Substitutions in a minibinder against a Caudoviricetes neck protein

The target is a neck protein from unclassified Caudoviricetes.

Target sequence: MGYKEDIAAAKLQIENVTNETIIDVTLRIHATLVSNPPVGTPIDFGWASANWFINVGSPTTGNGGQLDADNPAAVGAREGQQASSVARFVTGYDYTNGQTVHIGNNVPYINRLNNGWSDQAPAGFVDDATQEAVTAINATGTMKI

Starting binder sequence: DNEAELLQELAKMIVKRLTEMIPGLSPEIRKELKKKLAALAAMGPTTLKEYKDFVEAAAIILVEIRKNQN

All structures and changes in binding described here are computational predictions, and none has been checked by measurement.

The first trial, Glu9→Met in the binder's first helix, is predicted to improve binding greatly. Glu9 rests against target Ala136, whereas Met9 only grazes target Val25, Ile137 and Asn138. The binder shifts, however, and its Met13 gains target Ile137, Gly141 and Met143, while its Leu6 leaves target Ala136 and its Ile14 leaves target Val17 and Thr18. Removing a charge beside this largely nonpolar surface may let the helix settle more favorably. This variant becomes the incumbent, the design on which trials are built and against which they are judged.

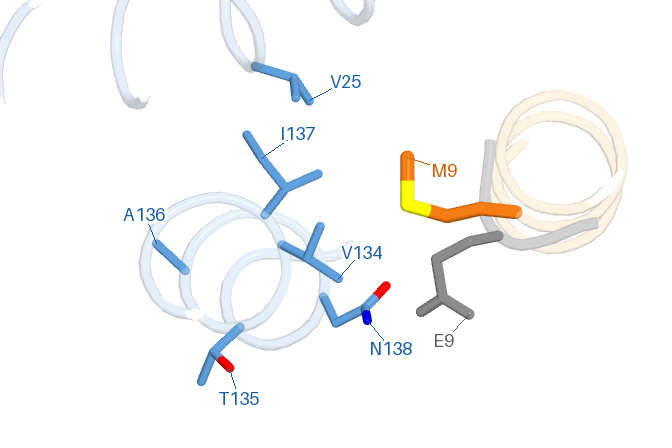
Glu9→Met, with the old side chain in gray, the new one in orange, and target residues including Val25, Ala136, Ile137 and Asn138 in blue. Dashes in these pictures mark polar contacts in a single prediction; the text follows the consensus of the predictions, so the two can differ.

The second trial combines Ile14→Leu in the first helix with Val63→Ala and Arg66→Leu in the third, and is predicted to impair binding severely. Binder Leu14 trades target Met143 for Val17, the smaller Ala63 no longer reaches target Tyr3, and Leu66 cannot make arginine's hydrogen bond to target Gln13. Binder Met13 also loses target Gly141 and Met143. No single substitution can be blamed, and the incumbent stays.

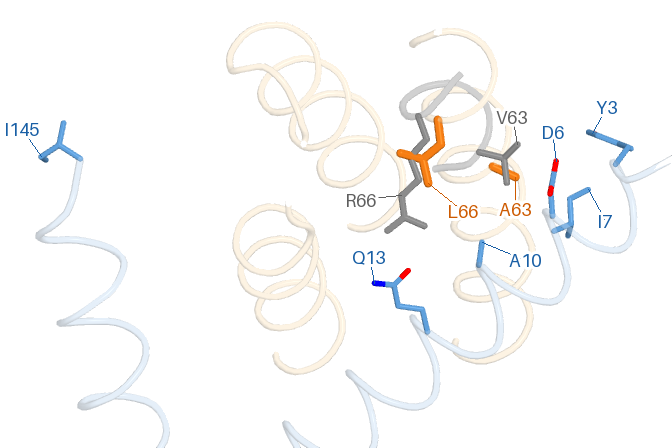
Val63→Ala and Arg66→Leu beside target Tyr3, Asp6, Ile7 and Gln13.

In the third trial, Ile14→Arg, Ala59→Gln and Leu62→Ala are together predicted to impair binding greatly. The variant cannot be placed reliably, so only the old contacts offer clues. Binder Ile14 and Leu62 meet the target's own Ile14 from the first and third helices, and binder Ala59 lies against target Ala10 and Lys11. Adding charge, crowding a close fit and removing nonpolar bulk could each disturb this patch.

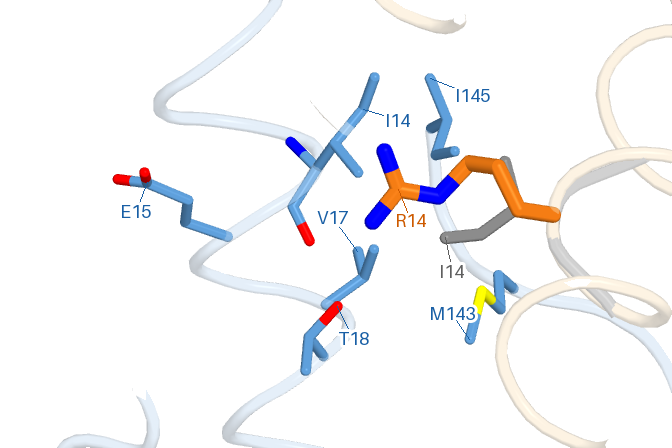
Ile14→Arg, overlaid on the incumbent's pose, near target Ile14, Val17, Met143 and Ile145.

Lys52→Met, in the third helix, is the fourth trial and is predicted to impair binding. Lysine both lies against target Thr96 and donates a hydrogen bond to its backbone. Methionine preserves the packing but has no donor, and farther away binder Met13 loses target Gly141 and Met143. The polar tip of Lys52 therefore seems to help hold the binder in position.

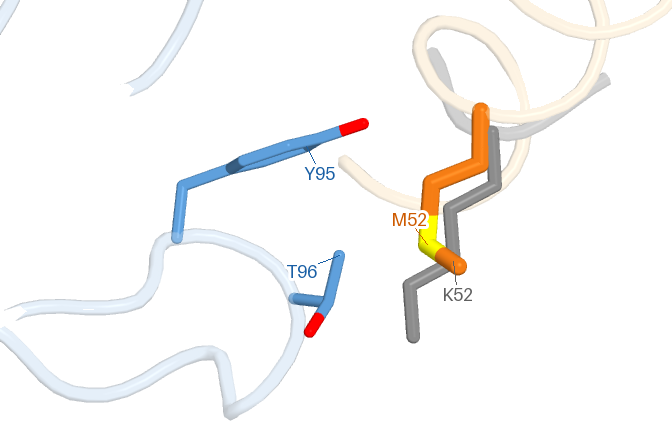
Lys52→Met beside target Tyr95 and Thr96.

The fifth trial, Glu56→Asp, one turn along the same helix, is predicted to leave binding essentially unchanged. Glutamate lies along target Lys11 and forms a salt bridge with it. The shorter aspartate gives up the packing but keeps the bridge, which suggests that the charge pairing matters more. With no clear gain, the incumbent retains Glu56.

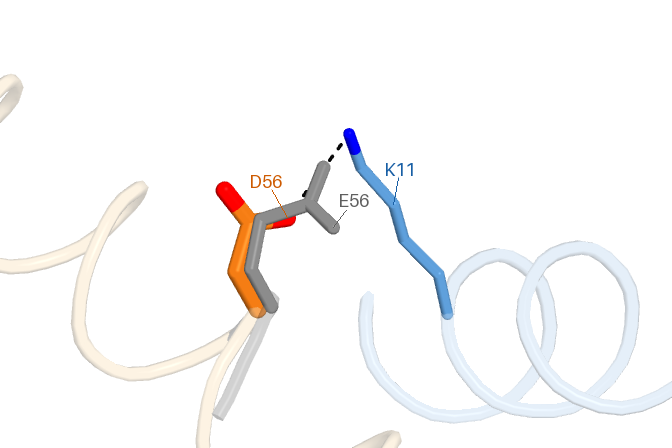
Glu56→Asp opposite target Lys11.

The sixth trial brings together Ile14→Tyr, Lys52→Ser and Val63→Asn, a set predicted to impair binding sharply. Binder Tyr14 keeps isoleucine's partners and adds target Val17 and Ile145. Meanwhile the short Ser52 loses target Thr96 altogether, the polar Asn63 keeps target Ile7 but not Tyr3 or Asp6, and binder Arg17 loses its hydrogen bond to the backbone of target Ile145. The effects cannot be separated, but wider contact at one position clearly does not guarantee a better design.

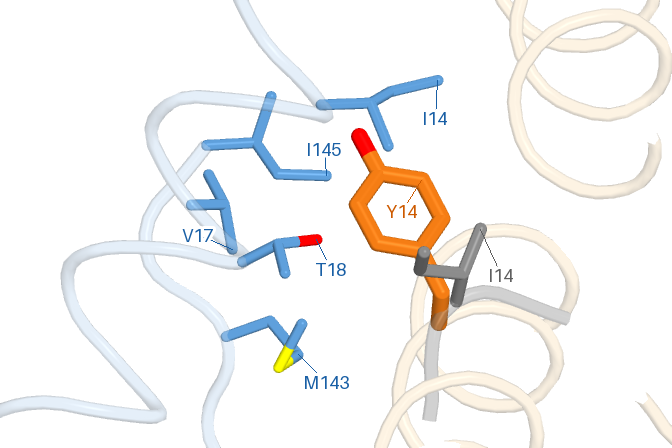
Ile14→Tyr among target Ile14, Val17, Met143 and Ile145.

In the seventh trial, Leu10→Ile in the first helix is predicted to impair binding greatly. Leucine spans target Thr21 and Ile22, while isoleucine reaches only Ile22. The binder moves, and its Met13 parts from target Gly141 and Met143. These isomers are similarly hydrophobic, so shape is the likely cause: isoleucine branches next to the backbone and places its bulk differently against the target helix.

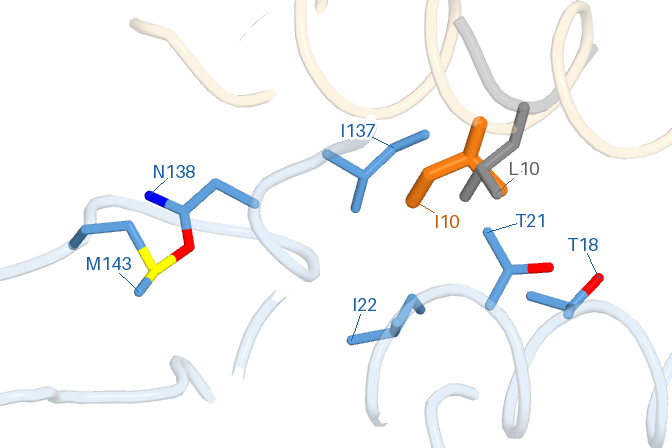
Leu10→Ile facing target Thr18, Thr21 and Ile22.

Leu10→Trp, Ala58→Ile and Arg66→Ser make up the eighth trial and are predicted to impair binding severely. No dependable arrangement of the complex emerges. In the incumbent, Leu10 fits against target Thr21 and Ile22, Ala58 in the third helix skims target Ile14, and Arg66 hydrogen bonds to target Gln13. The two enlargements may crowd the interface, and serine is probably too short to replace arginine, but these remain conjectures.

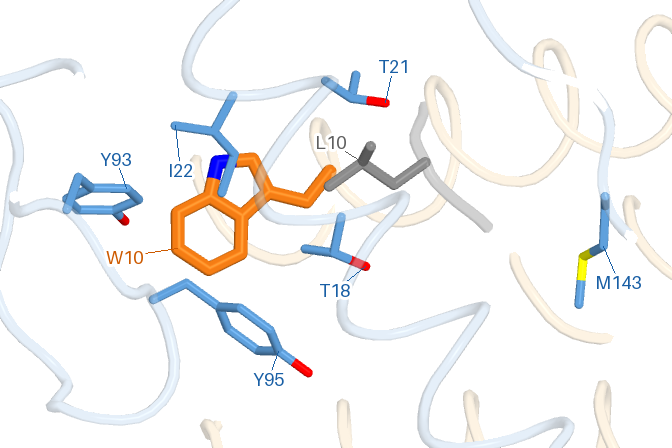
Leu10→Trp with target Thr21, Ile22, Tyr93 and Tyr95.

The ninth trial, Tyr51→Gln in the third helix, is predicted to impair binding. Tyrosine lies against target Thr18 and Tyr95 and also hydrogen bonds to Thr18. Glutamine makes only glancing contact with either, and the bond disappears. Although glutamine can form hydrogen bonds, it lacks the broad, rigid ring that appears both to fill this space and to position a polar group.

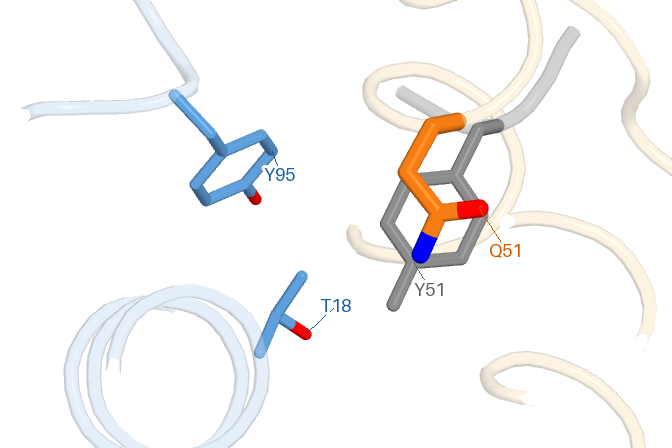
Tyr51→Gln beside target Thr18 and Tyr95.

Glu56→Met, the tenth trial, is predicted to impair binding. Methionine still lies along target Lys11 but cannot form the salt bridge, and the binder shifts so that its Met13 loses target Ile137, Gly141 and Met143. The comparison with aspartate is instructive. Keeping the charge without the packing is tolerated, whereas keeping the packing without the charge is costly, so position 56 seems to need an acid.

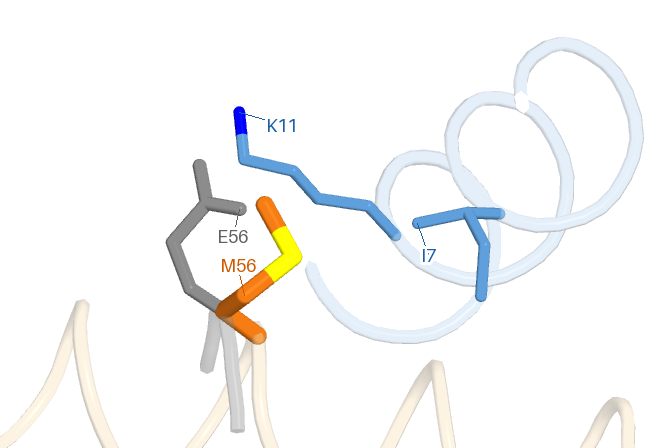
Glu56→Met near target Ile7 and Lys11.

In the eleventh trial, Met9→Tyr is predicted to impair binding greatly. Locally the exchange looks attractive, since methionine's light contacts give way to packing and a hydrogen bond with target Asn138. One turn away, however, binder Met13 loses target Thr21, Gly141 and Met143. As with the original glutamate, a direct contact at position 9 seems to be worth less than letting Met13 reach the target loop, which the flexible methionine allows.

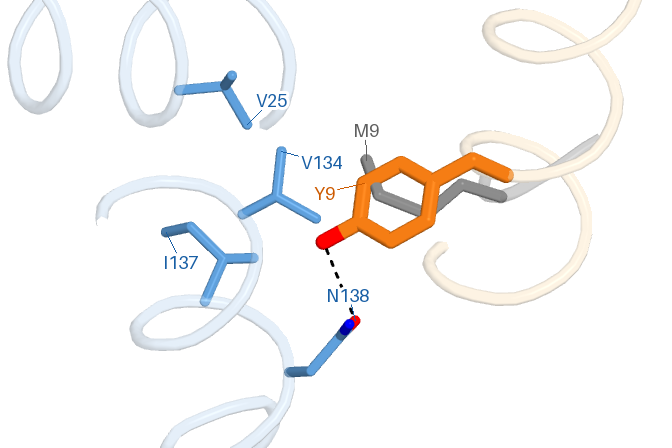
Met9→Tyr among target Val25, Val134, Ile137 and Asn138.

The twelfth trial combines Glu5→Arg and Lys16→Arg in the first helix with Val63→Ala in the third, and is predicted to improve binding. Lys16 has no lasting partner on the target, but Arg16 hydrogen bonds to the backbone of target Asn138 and Gly141, a role that suits its broad guanidinium group. Position 5 makes no persistent contact before or after, and Ala63 keeps target Asp6 and Ile7 while losing Tyr3. The new bonds are a plausible explanation, although no substitution is tested alone. All three join Met9 in the new incumbent.

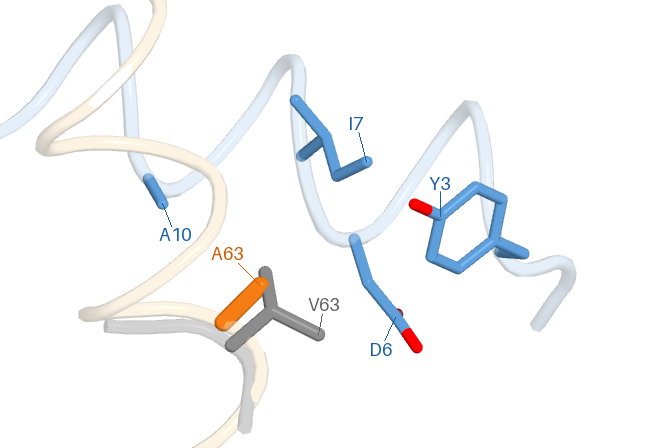
Val63→Ala beside target Tyr3, Asp6, Ile7 and Ala10.

Arg16→Gln, Tyr51→His and Glu56→Gln, made together in the thirteenth trial, are predicted to impair binding. Gln16 touches target Thr142 but lacks arginine's backbone bonds. His51 hydrogen bonds to target Tyr95 and loses Thr18, while the neutral Gln56 forms no salt bridge with target Lys11. Each replacement is polar, yet each removes a specific interaction, and any of them could contribute.

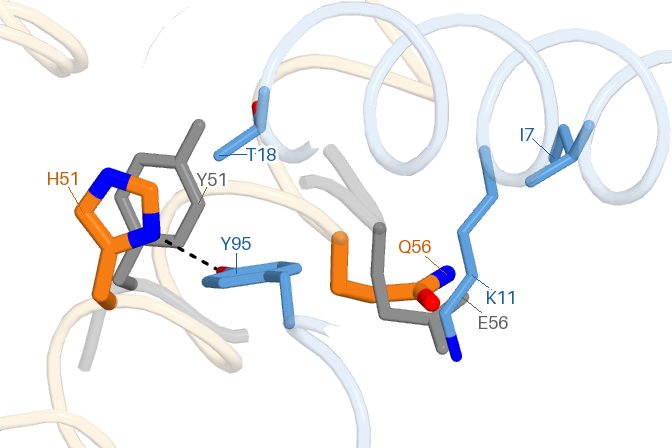
Tyr51→His and Glu56→Gln with target Ile7, Lys11, Thr18 and Tyr95.

The fourteenth trial, Leu10→Pro, is predicted to impair binding. Proline keeps target Thr21 and Ile22 and even adds Thr18, so its own contacts do not explain the result. It lacks the backbone hydrogen that a helix uses for bonding, however, and may distort the first helix. Consistent with that, binder Met13 loses target Ile137, and binder Arg16 loses its bond to target Gly141.

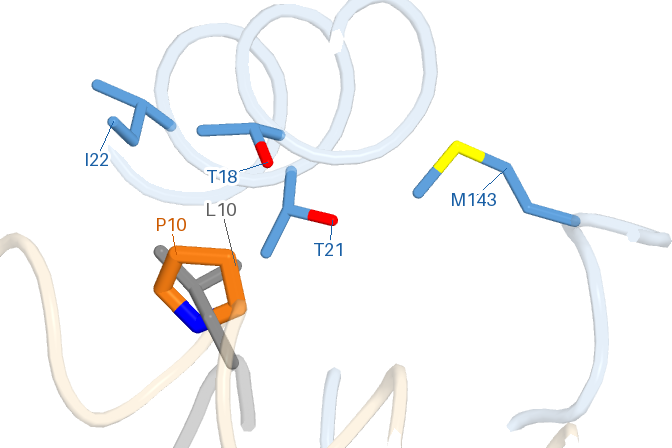
Leu10→Pro facing target Thr18, Thr21, Ile22 and Met143.

In the fifteenth trial, Lys52→Phe is predicted to impair binding. The ring touches target Tyr95 as well as Thr96, but the hydrogen bond to the Thr96 backbone is gone. The binder also moves, drawing its Met13 and Ile14 away from target Met143. As with methionine at this position, nonpolar contact appears to be a poor exchange for lysine's hydrogen bond.

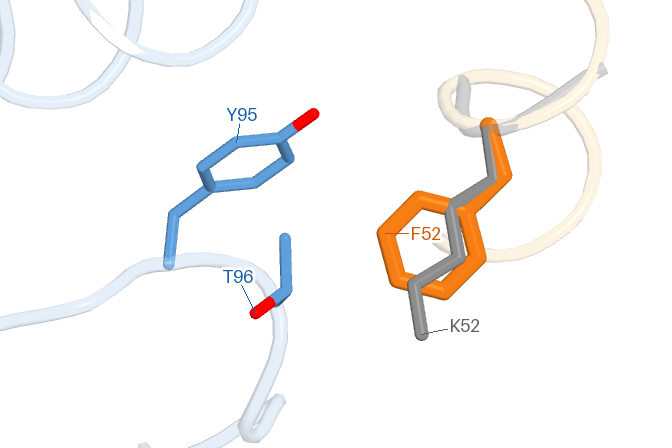
Lys52→Phe beside target Tyr95 and Thr96.

The sixteenth trial introduces Leu6→Glu, Ile14→Val and Val55→Met, which together are predicted to impair binding severely. The variant's position on the target is too uncertain to yield contacts. In the incumbent, Leu6 and Ile14 of the first helix meet target Ile22 and Met143 respectively, and Val55 of the third meets target Ile14. A new charge, a shorter side chain and a longer one could each spoil these nonpolar fits.

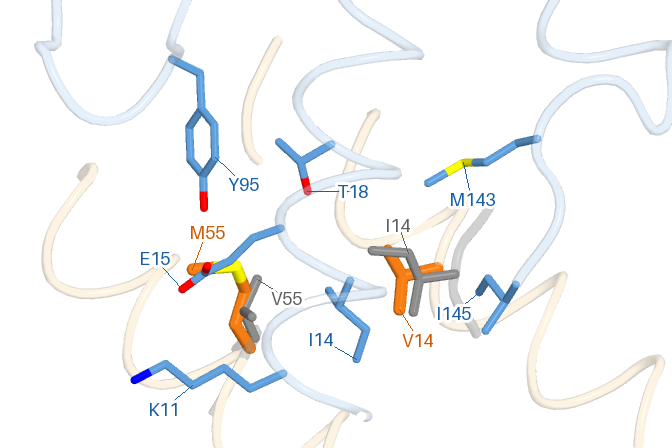
Val55→Met and Ile14→Val near target Ile14, Thr18, Tyr95 and Met143.

Arg66→Ile, near the end of the third helix, is the seventeenth trial and is predicted to impair binding. In this incumbent arginine only brushes target Gln13 and Ile145, and isoleucine holds neither. That small loss explains little by itself. Elsewhere, binder Met9 leaves target Asn138, binder Ile14 leaves target Met143, and binder Arg16 loses its bond to target Gly141, so the effect may be indirect.

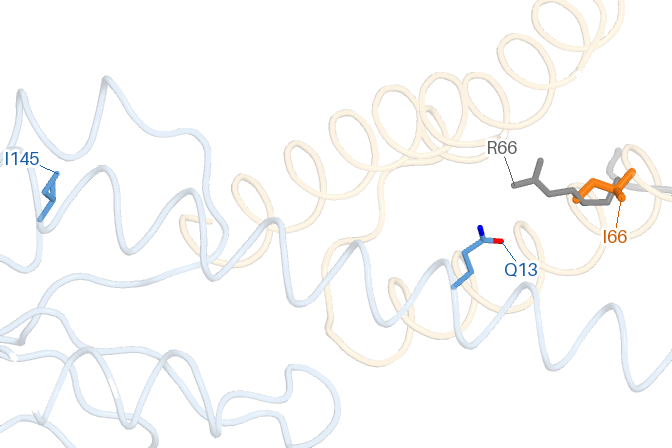
Arg66→Ile near target Gln13 and Ile145.

The eighteenth trial, Ile14→Leu alone, is predicted to make no appreciable difference to binding. Leucine preserves the contact with target Met143 and adds one with target Ile14, so this site seems less sensitive to branching than position 10. The incumbent keeps its isoleucine. Since Ala63 is also part of an improved design, suspicion for the second trial falls on Arg66→Leu or on the combination, although the surrounding sequence has since changed.

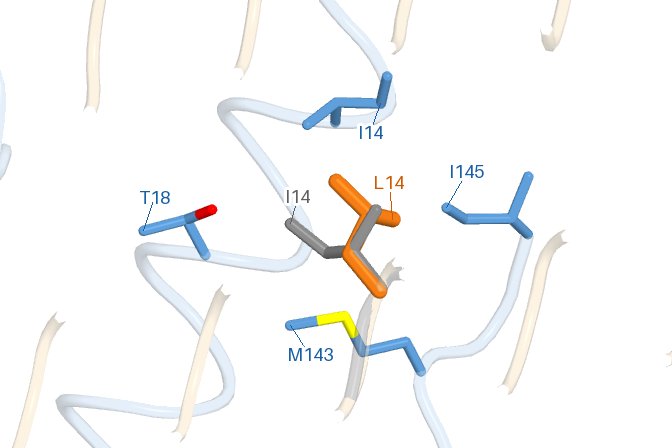
Ile14→Leu among target Ile14, Thr18, Met143 and Ile145.

In the nineteenth trial, Lys52→Leu, Val55→Ser and Arg66→Gly, all in the third helix, are predicted to impair binding. Leu52 contacts target Tyr95 and Thr96 without lysine's backbone bond. Ser55 only skims target Ile14, which valine sits firmly against, and Gly66 loses arginine's light contacts. The result agrees with the other replacements of Lys52, but weaker packing and glycine's tendency to loosen helices may also contribute.

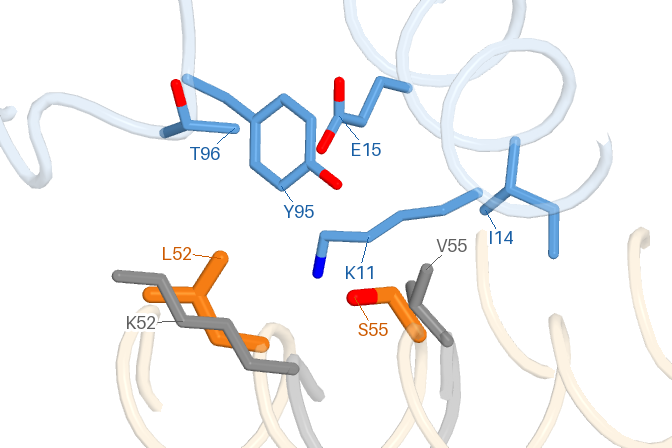
Val55→Ser and Lys52→Leu with target Ile14, Tyr95 and Thr96.

The best design overall is the incumbent from the twelfth trial. Its substitutions, Glu5→Arg, Glu9→Met, Lys16→Arg and Val63→Ala, are together predicted to improve binding greatly over the starting design, and its interface is modelled with confidence.

Final binder sequence: DNEARLLQMLAKMIVRRLTEMIPGLSPEIRKELKKKLAALAAMGPTTLKEYKDFVEAAAIILAEIRKNQN

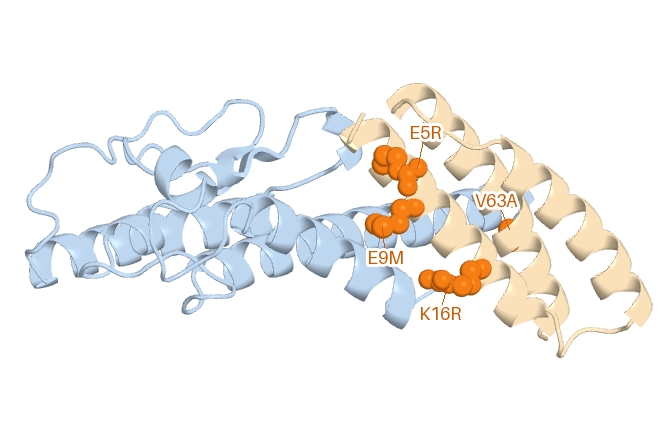
The final complex, with the target in pale blue, the binder in pale orange, and side chains that differ from the start as orange spheres.

Against this target, the predictions favor two binder helices with closely fitted nonpolar faces and a few specific polar interactions. On the first helix, they favor leucine at position 10 against target Thr21 and Ile22, isoleucine or leucine at 14 against target Met143, and methionine at 9, which seems to let binder Met13 reach target Gly141 and Met143. Losing those loop contacts accompanies many of the poorer variants. Arginines at 16 and 17 add hydrogen bonds to the nearby target backbone, though their separate contributions are untested.

On the third helix, the predictions favor tyrosine at 51 for target Thr18 and Tyr95, lysine at 52 for the backbone of target Thr96, and an acid at 56 for target Lys11. Binder Val55, Ala59, Ile60, Leu62 and Ala63 cover the target helix from Asp6 to Ile14, and Arg66 is best retained despite its light contact. The predictions disfavor trading the hydrogen bond at 52 or the salt bridge at 56 for nonpolar contact, placing tyrosine at 9 or isoleucine or proline at 10, and changing the size or charge of several nonpolar interface residues at once.